The target was an Rrf2 family transcriptional regulator from Hyphomicrobiales.

Target sequence: MRLTIHSDLAFRTLILLAAAGEEGVDIPKIAKTYDVSENHLRKVAQRLAQFGWVTSTRGRGGGLRLGVEPDKIFIGEVLRRMETDFALVDCLGHAPERCLITGNCGLQNIFGEALRAWFKVLDQYTLADALSRSRGLEKALQLG

Starting antibody Fv, numbered sequentially along each chain: VH: DVQLQESGPSLVKPSQTLSLTCSVTGDSIKNGEWSWIRKFPGNRLEYMGFVDPKGQTNYNPSLKSRISITRDTSKNQYYLDLNSVTTEDTATYYCANLSRGYWGQGTLVTVSA VL: DIVLTQSPATLSVTPGNSVSLSCRASQSVRSYLHWYQQKSHESPRLLIKYGHVLASGIPSRFSGSGSGTDFTLSINSVETEDFGMYFCQQRFRNSYTFGGGTKLEIK

The predicted pose of the binder on its target:
């Protein structure tokens, strides 16, 4: 089971911005750091901004900083907003008709319960918790 | 640059309401948490409360019965009302956005008859 | 409420030497612990966020460490402008609280 590239980039961007602080980081530098296209990063940043998690920096046009503090950015909520599909089996996904017993499938109920438990754990953590486990990130990314 | 400026009376009589205004320039009070902090004689800091982006408040439990924090987003100002003050409420009052490190210069309020 | 206990209450140091200031929480605040400096007649200044993240514009001689209940602020090679009060603050749950402060003074 793996996050999409879109969600992975979202989390990586948030962590980098949390480490960079109030001055933020320009988009070309972020894209170069993570070896992704600027267009892909701009789409991710636009979505993050939609939820208030990032904002544009003034001056150079195209820089980003956090729009709220790391302790107000909940890991589970970022995942819900950035991921479009959490289905572990066809019954839970975009093609539930492929499950012969949709509606009465005990396996669907079990995986639904697991997904809820997974989010219950993620909802207890914020970007601040992830940042605390990323010591030395500023030096490693040459953020200053 | 972001600036916070406290304004209001410097002297309040016991049993009255202490009312202060924080005027914010350079950032919108619609975003983040906007707090009131006070510093007592003897250098003790006390968190009083904040208002959040949804307009919801969080108050220090020791003040909850006497405190009200409100805001006017059209003026980019937020306010402190502290009811039924006593001489023990004498302090320097700061408005602040603690997580961003924004602080006003502080205003000394003396409560005395 | 989460009580933050700072020690020592006063720390005397000769400029050029290094010091460490302690903050202990009565229960875990994970890494939701921040450090402020306040010099005489000034407003508090944010130094360290989330236990270890240096705030914007703060010199690299300042650093923070710790998580859970035990936190340390370190100043490598103290300079004359560093003398003043240092406060820890937690913003984890319920009401936010400050420690009682450590006064850093010239020896």
């Amino acid at each position: 089971m793996r996050l999409t590239i879109h969600s992975d980039l979202a989390f990586r961007t948030l962590i980098l911005l949390a480490a960079a602080g109030e001055e933020g980081v320009d988009i070309p530098k972020i894209a170069k750091t993570y070896d992704v296209s600027e267009n892909h990063l701009r789409k991710v940043a636009q979505r993050l901004a939609q939820f208030g998690w990032v904002t544009s920096t003034r001056g150079r046009g195209g820089g980003l900083r956090l729009g709220v503090e790391p302790d107000k950015i909940f890991i589970g909520e970022v995942l819900r907003r950035m991921e479009t599909d959490f289905a572990l089996v066809d019954c839970l996904g975009h093609a539930p008709e492929r499950c012969l017993i949709t509606g009465n499938c005990g396996l669907q109920n079990i995986f639904g319960e697991a997904l809820r438990a997974w989010f219950k754990v993620l909802d207890q953590y914020t970007l601040a918790d992830a940042l605390s486990r990323s010591r030395g990130l500023e030096k490693a990314l040459q953020l200053g | 640059d972001v600036q916070l400026q406290e304004s209001g009376p410097s002297l309040v009589k016991p049993s009255q309401t202490l009312s202060l205004t924080c005027s914010v320039t350079g950032d919108s009070i619609k975003n983040g948490e906007w707090s009131w902090i006070r510093k007592f004689p003897g250098n003790r800091l006390e968190y009083m409360g904040f208002v959040d982006p949804k307009g919801q408040t969080n108050y220090n439990p020791s003040l909850k019965s006497r405190i009200s924090i409100t805001r006017d987003t059209s003026k980019n100002q937020y306010y402190l009302d502290l009811n039924s003050v006593t001489t023990e409420d004498t302090a320097t009052y700061y408005c602040a956005n603690l997580s961003r490190g924004y602080w006003g210069q502080g205003t000394l309020v003396t409560v005395s008859a | 409420d989460i009580v933050l206990t700072q020690s020592p209450a006063t720390l005397s140091v000769t400029p050029g030497n290094s010091v460490s200031l302690s903050c202990r929480a009565s229960q875990s605040v994970r890494s939701y612990l921040h450090w402020y400096q306040q010099k005489s007649h000034e407003s508090p200044r944010l130094l360290i966020k989330y236990g270890h993240v240096l705030a914007s514009g703060i010199p690299s001689r300042f650093s923070g460490s710790g998580s859970g209940t035990d936190f340390t602020l370190s100043i490598n090679s103290v300079e004359t402008e560093d003398f003043g009060m240092y406060f820890c603050q937690q913003r984890f749950r319920n009401s936010y609280t400050f420690g009682g402060g450590t006064k850093l003074e010239i020896k």

All structures and substitution effects described here were inferred from computational prediction rather than measured.

## Step 1: Heavy-chain Y102P + light-chain Y50F

The prediction for heavy-chain Y102P + light-chain Y50F was a large loss of binding. Y50, in CDR-L2, had hydrogen-bonded to target E69 and D71 and packed against P70, D71, A128 and L131, whereas Y102, in CDR-H3, had no stable contact. The variant could not be placed reliably. Either the missing hydroxyl or a proline-distorted loop may have been responsible.

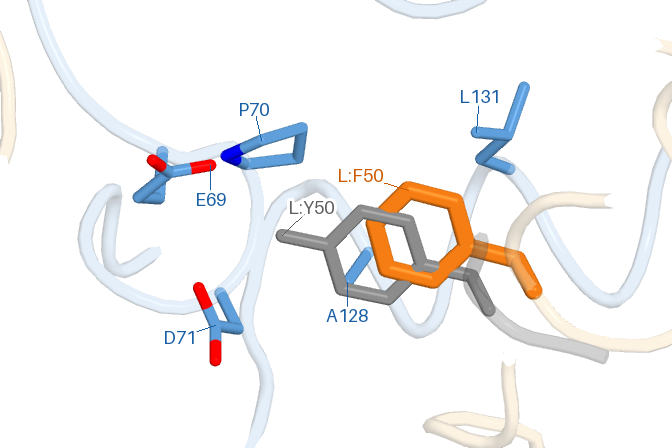
Light-chain Y50F beside target E69, P70, D71, A128 and L131, with the old side chain gray, the new one orange and target residues blue. Only one of the repeated predictions is pictured each time, with dashes for its possible hydrogen bonds; the text goes by what most predictions agree on, which may be fewer bonds.

## Step 2: Heavy-chain E33D + light-chain H52Y

With heavy-chain E33D + light-chain H52Y, predicted binding was essentially unaffected. The shorter acid in CDR-H1 kept the salt bridge to target K72. In CDR-L2, tyrosine preserved the packing on target L131 and R135, reached E138 and hydrogen-bonded to the L131 backbone. These additions brought the pair no net benefit, and the parent was retained.

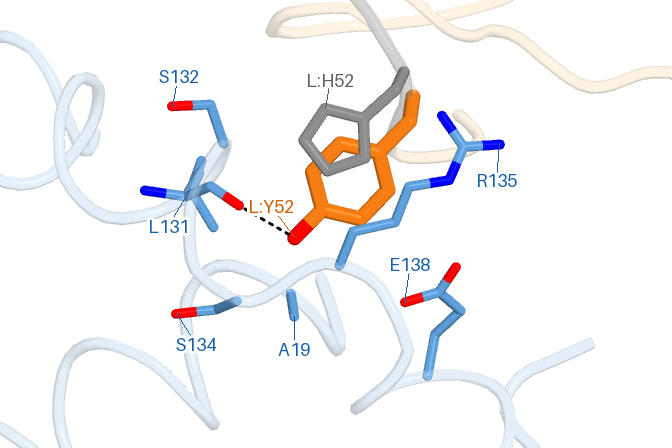
Light-chain H52Y with target L131, R135 and E138.

## Step 3: Heavy-chain D27N + S99E

Heavy-chain D27N + S99E was modelled next and appeared to enhance binding. Position 27, in CDR-H1, had no stable contact before or after, and position 99, in CDR-H3, still packed on target E69. Elsewhere, light-chain R91 gained a salt bridge to target D71, suggesting an indirect benefit that could not be assigned to either substitution. This variant became the parent.

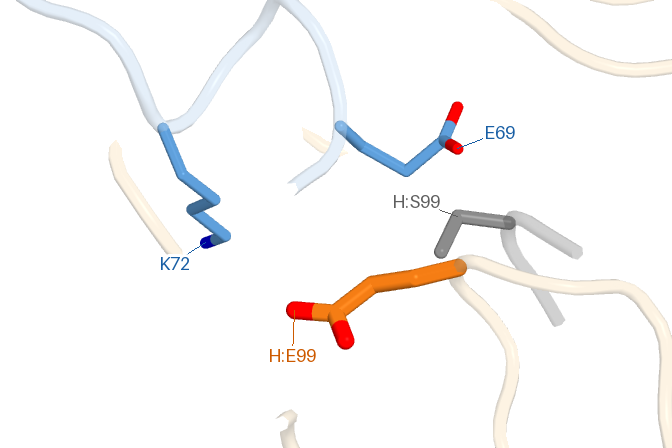
Heavy-chain S99E with target E69 and K72.

## Step 4: Light-chain S31D

The binder bearing light-chain S31D was predicted to fall far short of the parent. This CDR-L1 serine had only grazed target S132, yet with aspartate no credible complex emerged. Its neighbours R30 and Y32 both engaged target D129, so the new carboxylate may have been repelled by that helix.

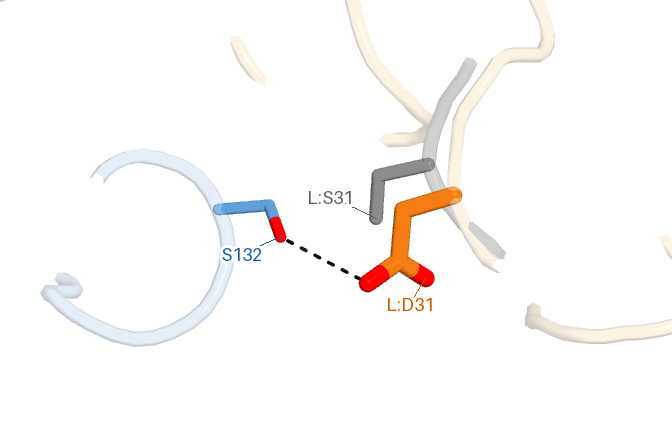
Light-chain S31D with target S132.

## Step 5: Light-chain Y50F + S56N

Under light-chain Y50F + S56N, predicted affinity went down. Phenylalanine kept the packing on target P70, D71 and A128 but lost the hydrogen bonds to D71. Position 56, also in CDR-L2, exchanged a marginal contact with target E23 for packing on E22. Light-chain R91 lost its salt bridge to D71, and H52 its hydrogen bond to target R135. Weaker polar pairing with D71 was a plausible cause, although Y50F was not tested alone.

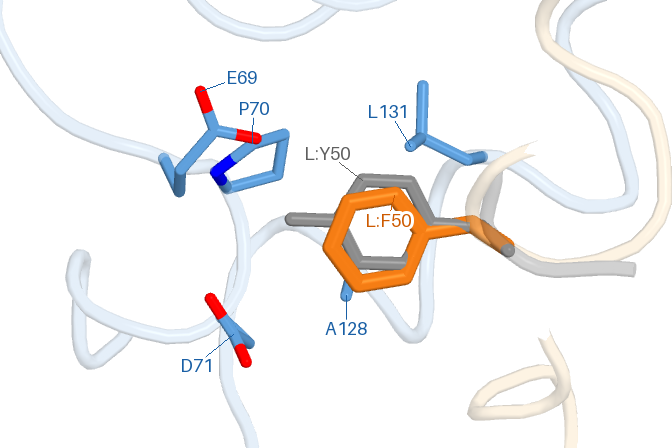
Light-chain Y50F with target P70, D71 and A128.

## Step 6: Light-chain V53F

Light-chain V53F did essentially nothing to predicted binding. The larger CDR-L2 side chain stayed on target L131 and also reached A19, while light-chain H52 lost its hydrogen bond to target R135. The site seemed to tolerate hydrophobic bulk without rewarding it, and valine was kept.

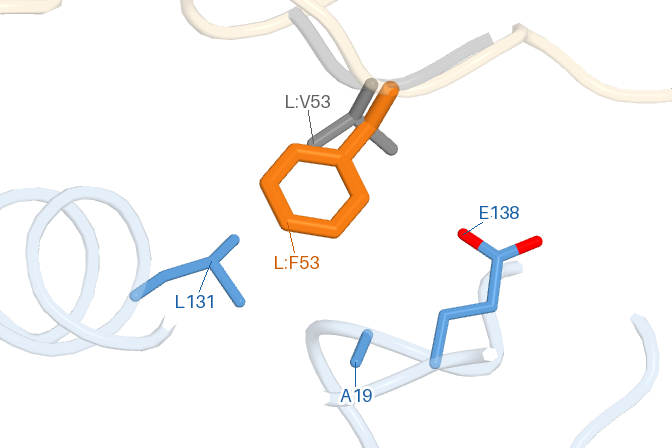
Light-chain V53F with target A19 and L131.

## Step 7: Light-chain Y50I + Y96G

For light-chain Y50I + Y96G, the predicted result was sharply reduced binding. Isoleucine offered neither the ring nor the hydroxyl with which Y50 had engaged target P70, D71 and A128, and glycine removed a CDR-L3 side chain lying lightly against target K72. No dependable pose remained, and the two effects could not be separated.

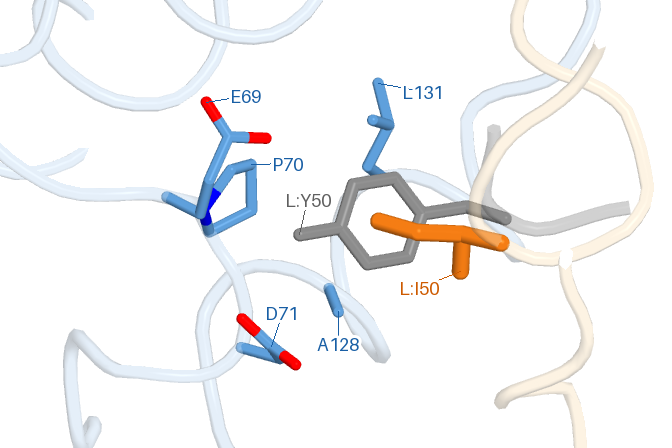
Light-chain Y50I, laid onto the parent's pose, with target P70, D71 and A128.

## Step 8: Heavy-chain R100Y

As for heavy-chain R100Y, predicted binding suffered. The CDR-H3 arginine had formed salt bridges with target E22 and E69, despite lying near R65; tyrosine merely packed on E69. Light-chain Y50 gained packing on target L131, while H52 lost its hydrogen bond to R135. Pairing with the two acids apparently outweighed the nearby like charge.

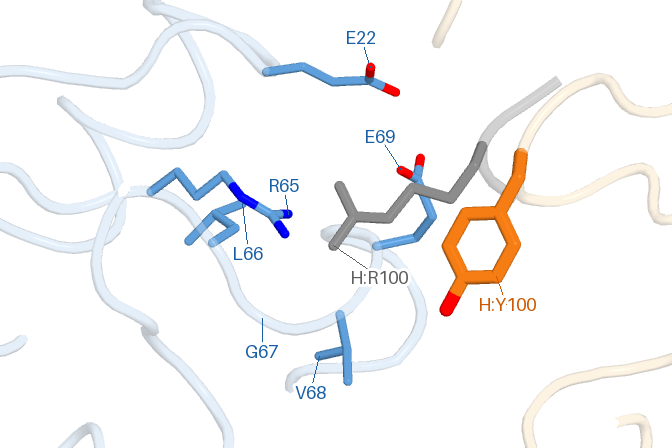
Heavy-chain R100Y with target E22, R65 and E69.

## Step 9: Light-chain S31G

Light-chain S31G appeared in the model to enhance binding. Like serine, glycine made only slight contact with target S132. Heavy-chain E33, however, gained packing and a backbone hydrogen bond with target E69, despite their like charges, while light-chain K49 lost its salt bridge to E69 and Y50 a hydrogen bond to D71. Local contacts did not explain the gain, but a small, uncharged residue may have let the Fv settle differently, consistent with the result for aspartate. The substitution was carried forward.

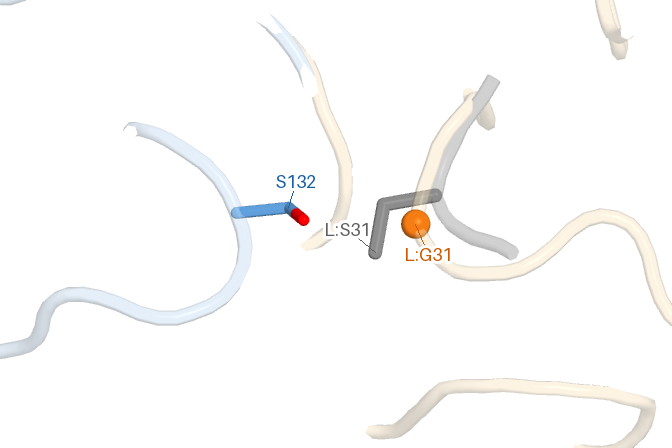
Light-chain S31G with target S132.

## Step 10: Light-chain Y32R

The binder bearing light-chain Y32R performed far worse than the parent in the prediction. The CDR-L1 tyrosine had packed on target D71, A128 and D129 and hydrogen-bonded to T126 and D129. Arginine kept the T126 bond and formed salt bridges with both aspartates, but the ring's packing vanished, along with packing on target K72, Y125 and L131 by other binder residues. Aromatic shape seemed to matter more here than complementary charge.

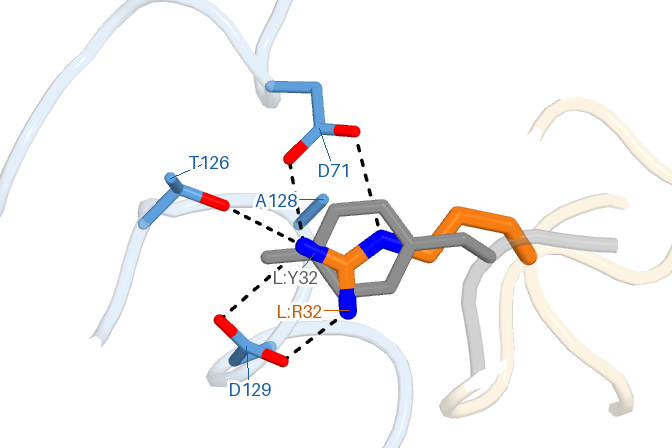
Light-chain Y32R with target D71, T126, A128 and D129.

## Step 11: Heavy-chain P53R

Under heavy-chain P53R, predicted affinity went up. The CDR-H2 proline had scarcely reached target V68, whereas arginine packed on it and hydrogen-bonded to the F51 backbone. Light-chain Y50 regained its hydrogen bond to target D71 but lost packing on S132. A long side chain ending in hydrogen-bond donors probably suited this site, and the variant became the parent.

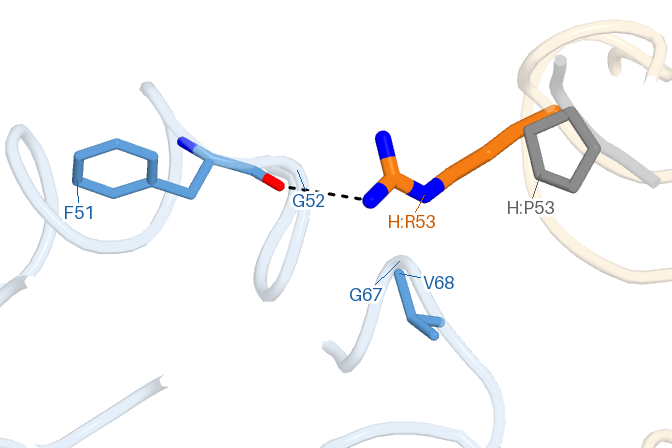
Heavy-chain P53R with target F51 and V68.

## Step 12: Heavy-chain N97K

The effect of heavy-chain N97K was to reduce predicted binding. The CDR-H3 asparagine had brushed target E69, but lysine made no lasting contact, despite its opposite charge. Heavy-chain G32 and E33 lost their backbone hydrogen bonds to target G67 and E69, and E33 its packing on K72, suggesting that the longer side chain had displaced CDR-H1.

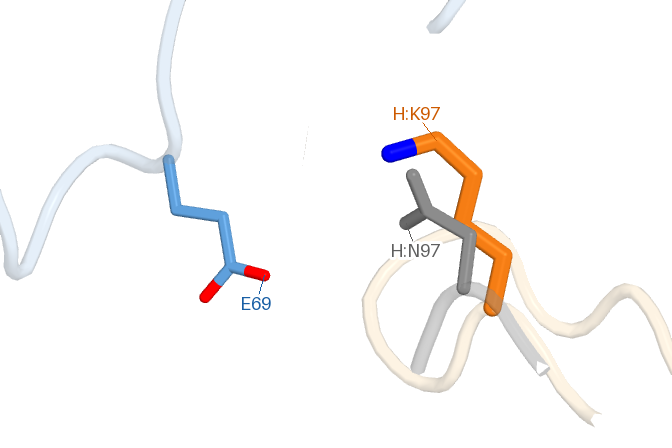
Heavy-chain N97K with target E69.

## Step 13: Heavy-chain G32S + light-chain V53D

The prediction for heavy-chain G32S + light-chain V53D was a severe drop in binding. G32 had formed a backbone-to-backbone hydrogen bond with target G67, and V53 had packed on L131. The variant had no convincing binding mode. Serine may have strained the close backbone approach, or aspartate may have been unsuited to a hydrophobic site that had accepted phenylalanine.

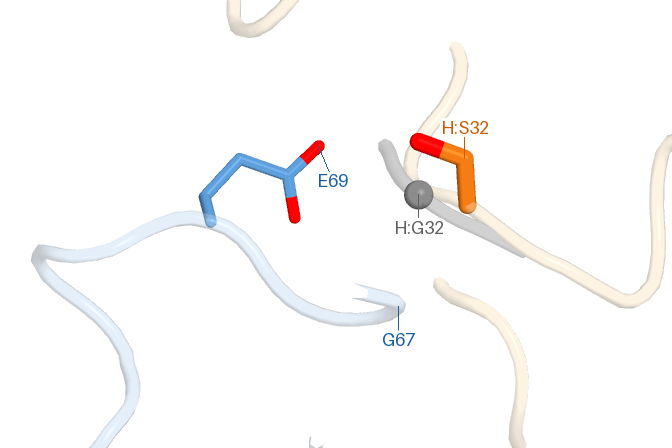
Heavy-chain G32S, laid onto the parent's pose, with target G67 and E69.

## Step 14: Heavy-chain E33D

With heavy-chain E33D alone, predicted binding suffered greatly. Aspartate kept the salt bridge to target K72 but lost the packing on E69 and K72 and the backbone hydrogen bond to E69. Heavy-chain G32, R53 and E99 also lost contacts with target G67, F51 and P70, respectively. In step 2 this substitution had been tolerated alongside light-chain H52Y, so glutamate's length may have become important only once these surrounding contacts had formed.

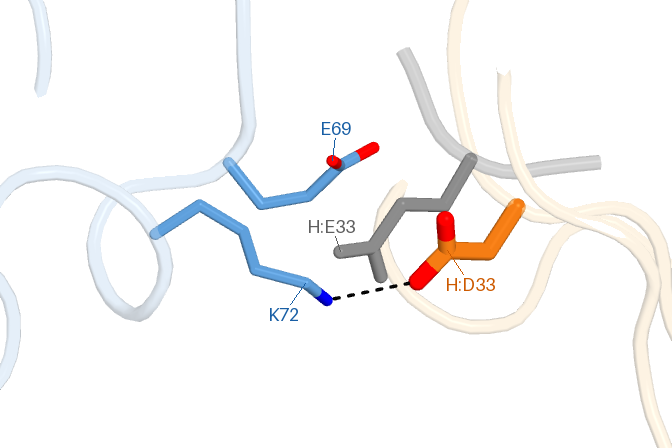
Heavy-chain E33D with target E69 and K72.

## Step 15: Heavy-chain N27D + N31S

When heavy-chain N27D + N31S was modelled, it appeared to enhance binding. N27 had only skimmed target R65, whereas the restored aspartate formed a salt bridge with it and packed on R58. Position 31, also in CDR-H1, went from faint contacts with target T55 and G67 to packing on G67. Charge pairing and a closer fit may both have contributed, and both substitutions were kept.

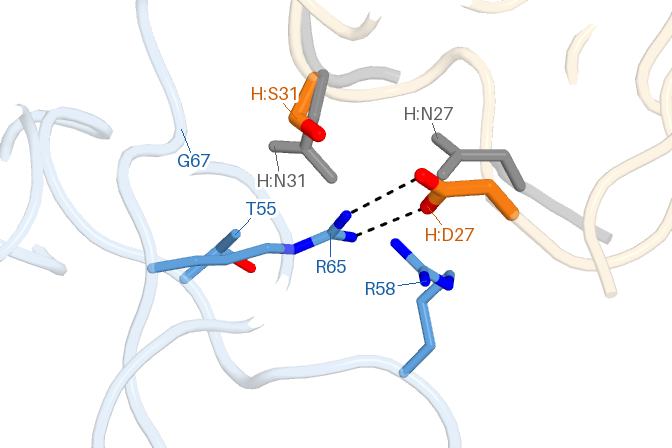
Heavy-chain N27D + N31S with target T55, R58, R65 and G67.

## The final design and the target's preferences

The best design carried heavy-chain N31S + P53R + S99E and light-chain S31G. Its interface was modelled confidently, and it was predicted to bind far better than the starting Fv.

Final sequence: VH: DVQLQESGPSLVKPSQTLSLTCSVTGDSIKSGEWSWIRKFPGNRLEYMGFVDRKGQTNYNPSLKSRISITRDTSKNQYYLDLNSVTTEDTATYYCANLERGYWGQGTLVTVSA VL: DIVLTQSPATLSVTPGNSVSLSCRASQSVRGYLHWYQQKSHESPRLLIKYGHVLASGIPSRFSGSGSGTDFTLSINSVETEDFGMYFCQQRFRNSYTFGGGTKLEIK

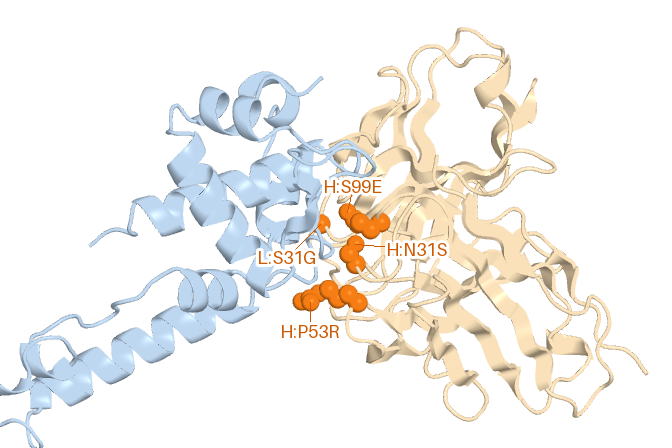
The final complex, with the target pale blue, the binder pale orange and side chains differing from the start as orange spheres.

The predictions favored close engagement of the target loop from G67 to K72. On the heavy chain, this meant glycine at 32 against the target backbone, glutamate at 33 reaching target K72, and arginine at 53 spanning V68 and F51. Heavy-chain D27 complemented target R65 and R100 faced E22, while S31 and E99 were each supported only as half of a pair.

On the light chain, the predictions favored tyrosines at 32 and 50, combining ring packing with hydrogen bonds around target D71, A128 and D129, supported by the salt bridges of R30 and R91. Position 31 did best as glycine, and 53 accepted either hydrophobic residue tried against target L131.

The predictions disfavored an acid at light-chain 31, replacement of either of those tyrosines, lysine at heavy-chain 97, tyrosine at heavy-chain 100 and, in the developed interface, a shorter acid at heavy-chain 33. Complementary charge appeared useful only where it preserved the surrounding packing and backbone hydrogen bonds.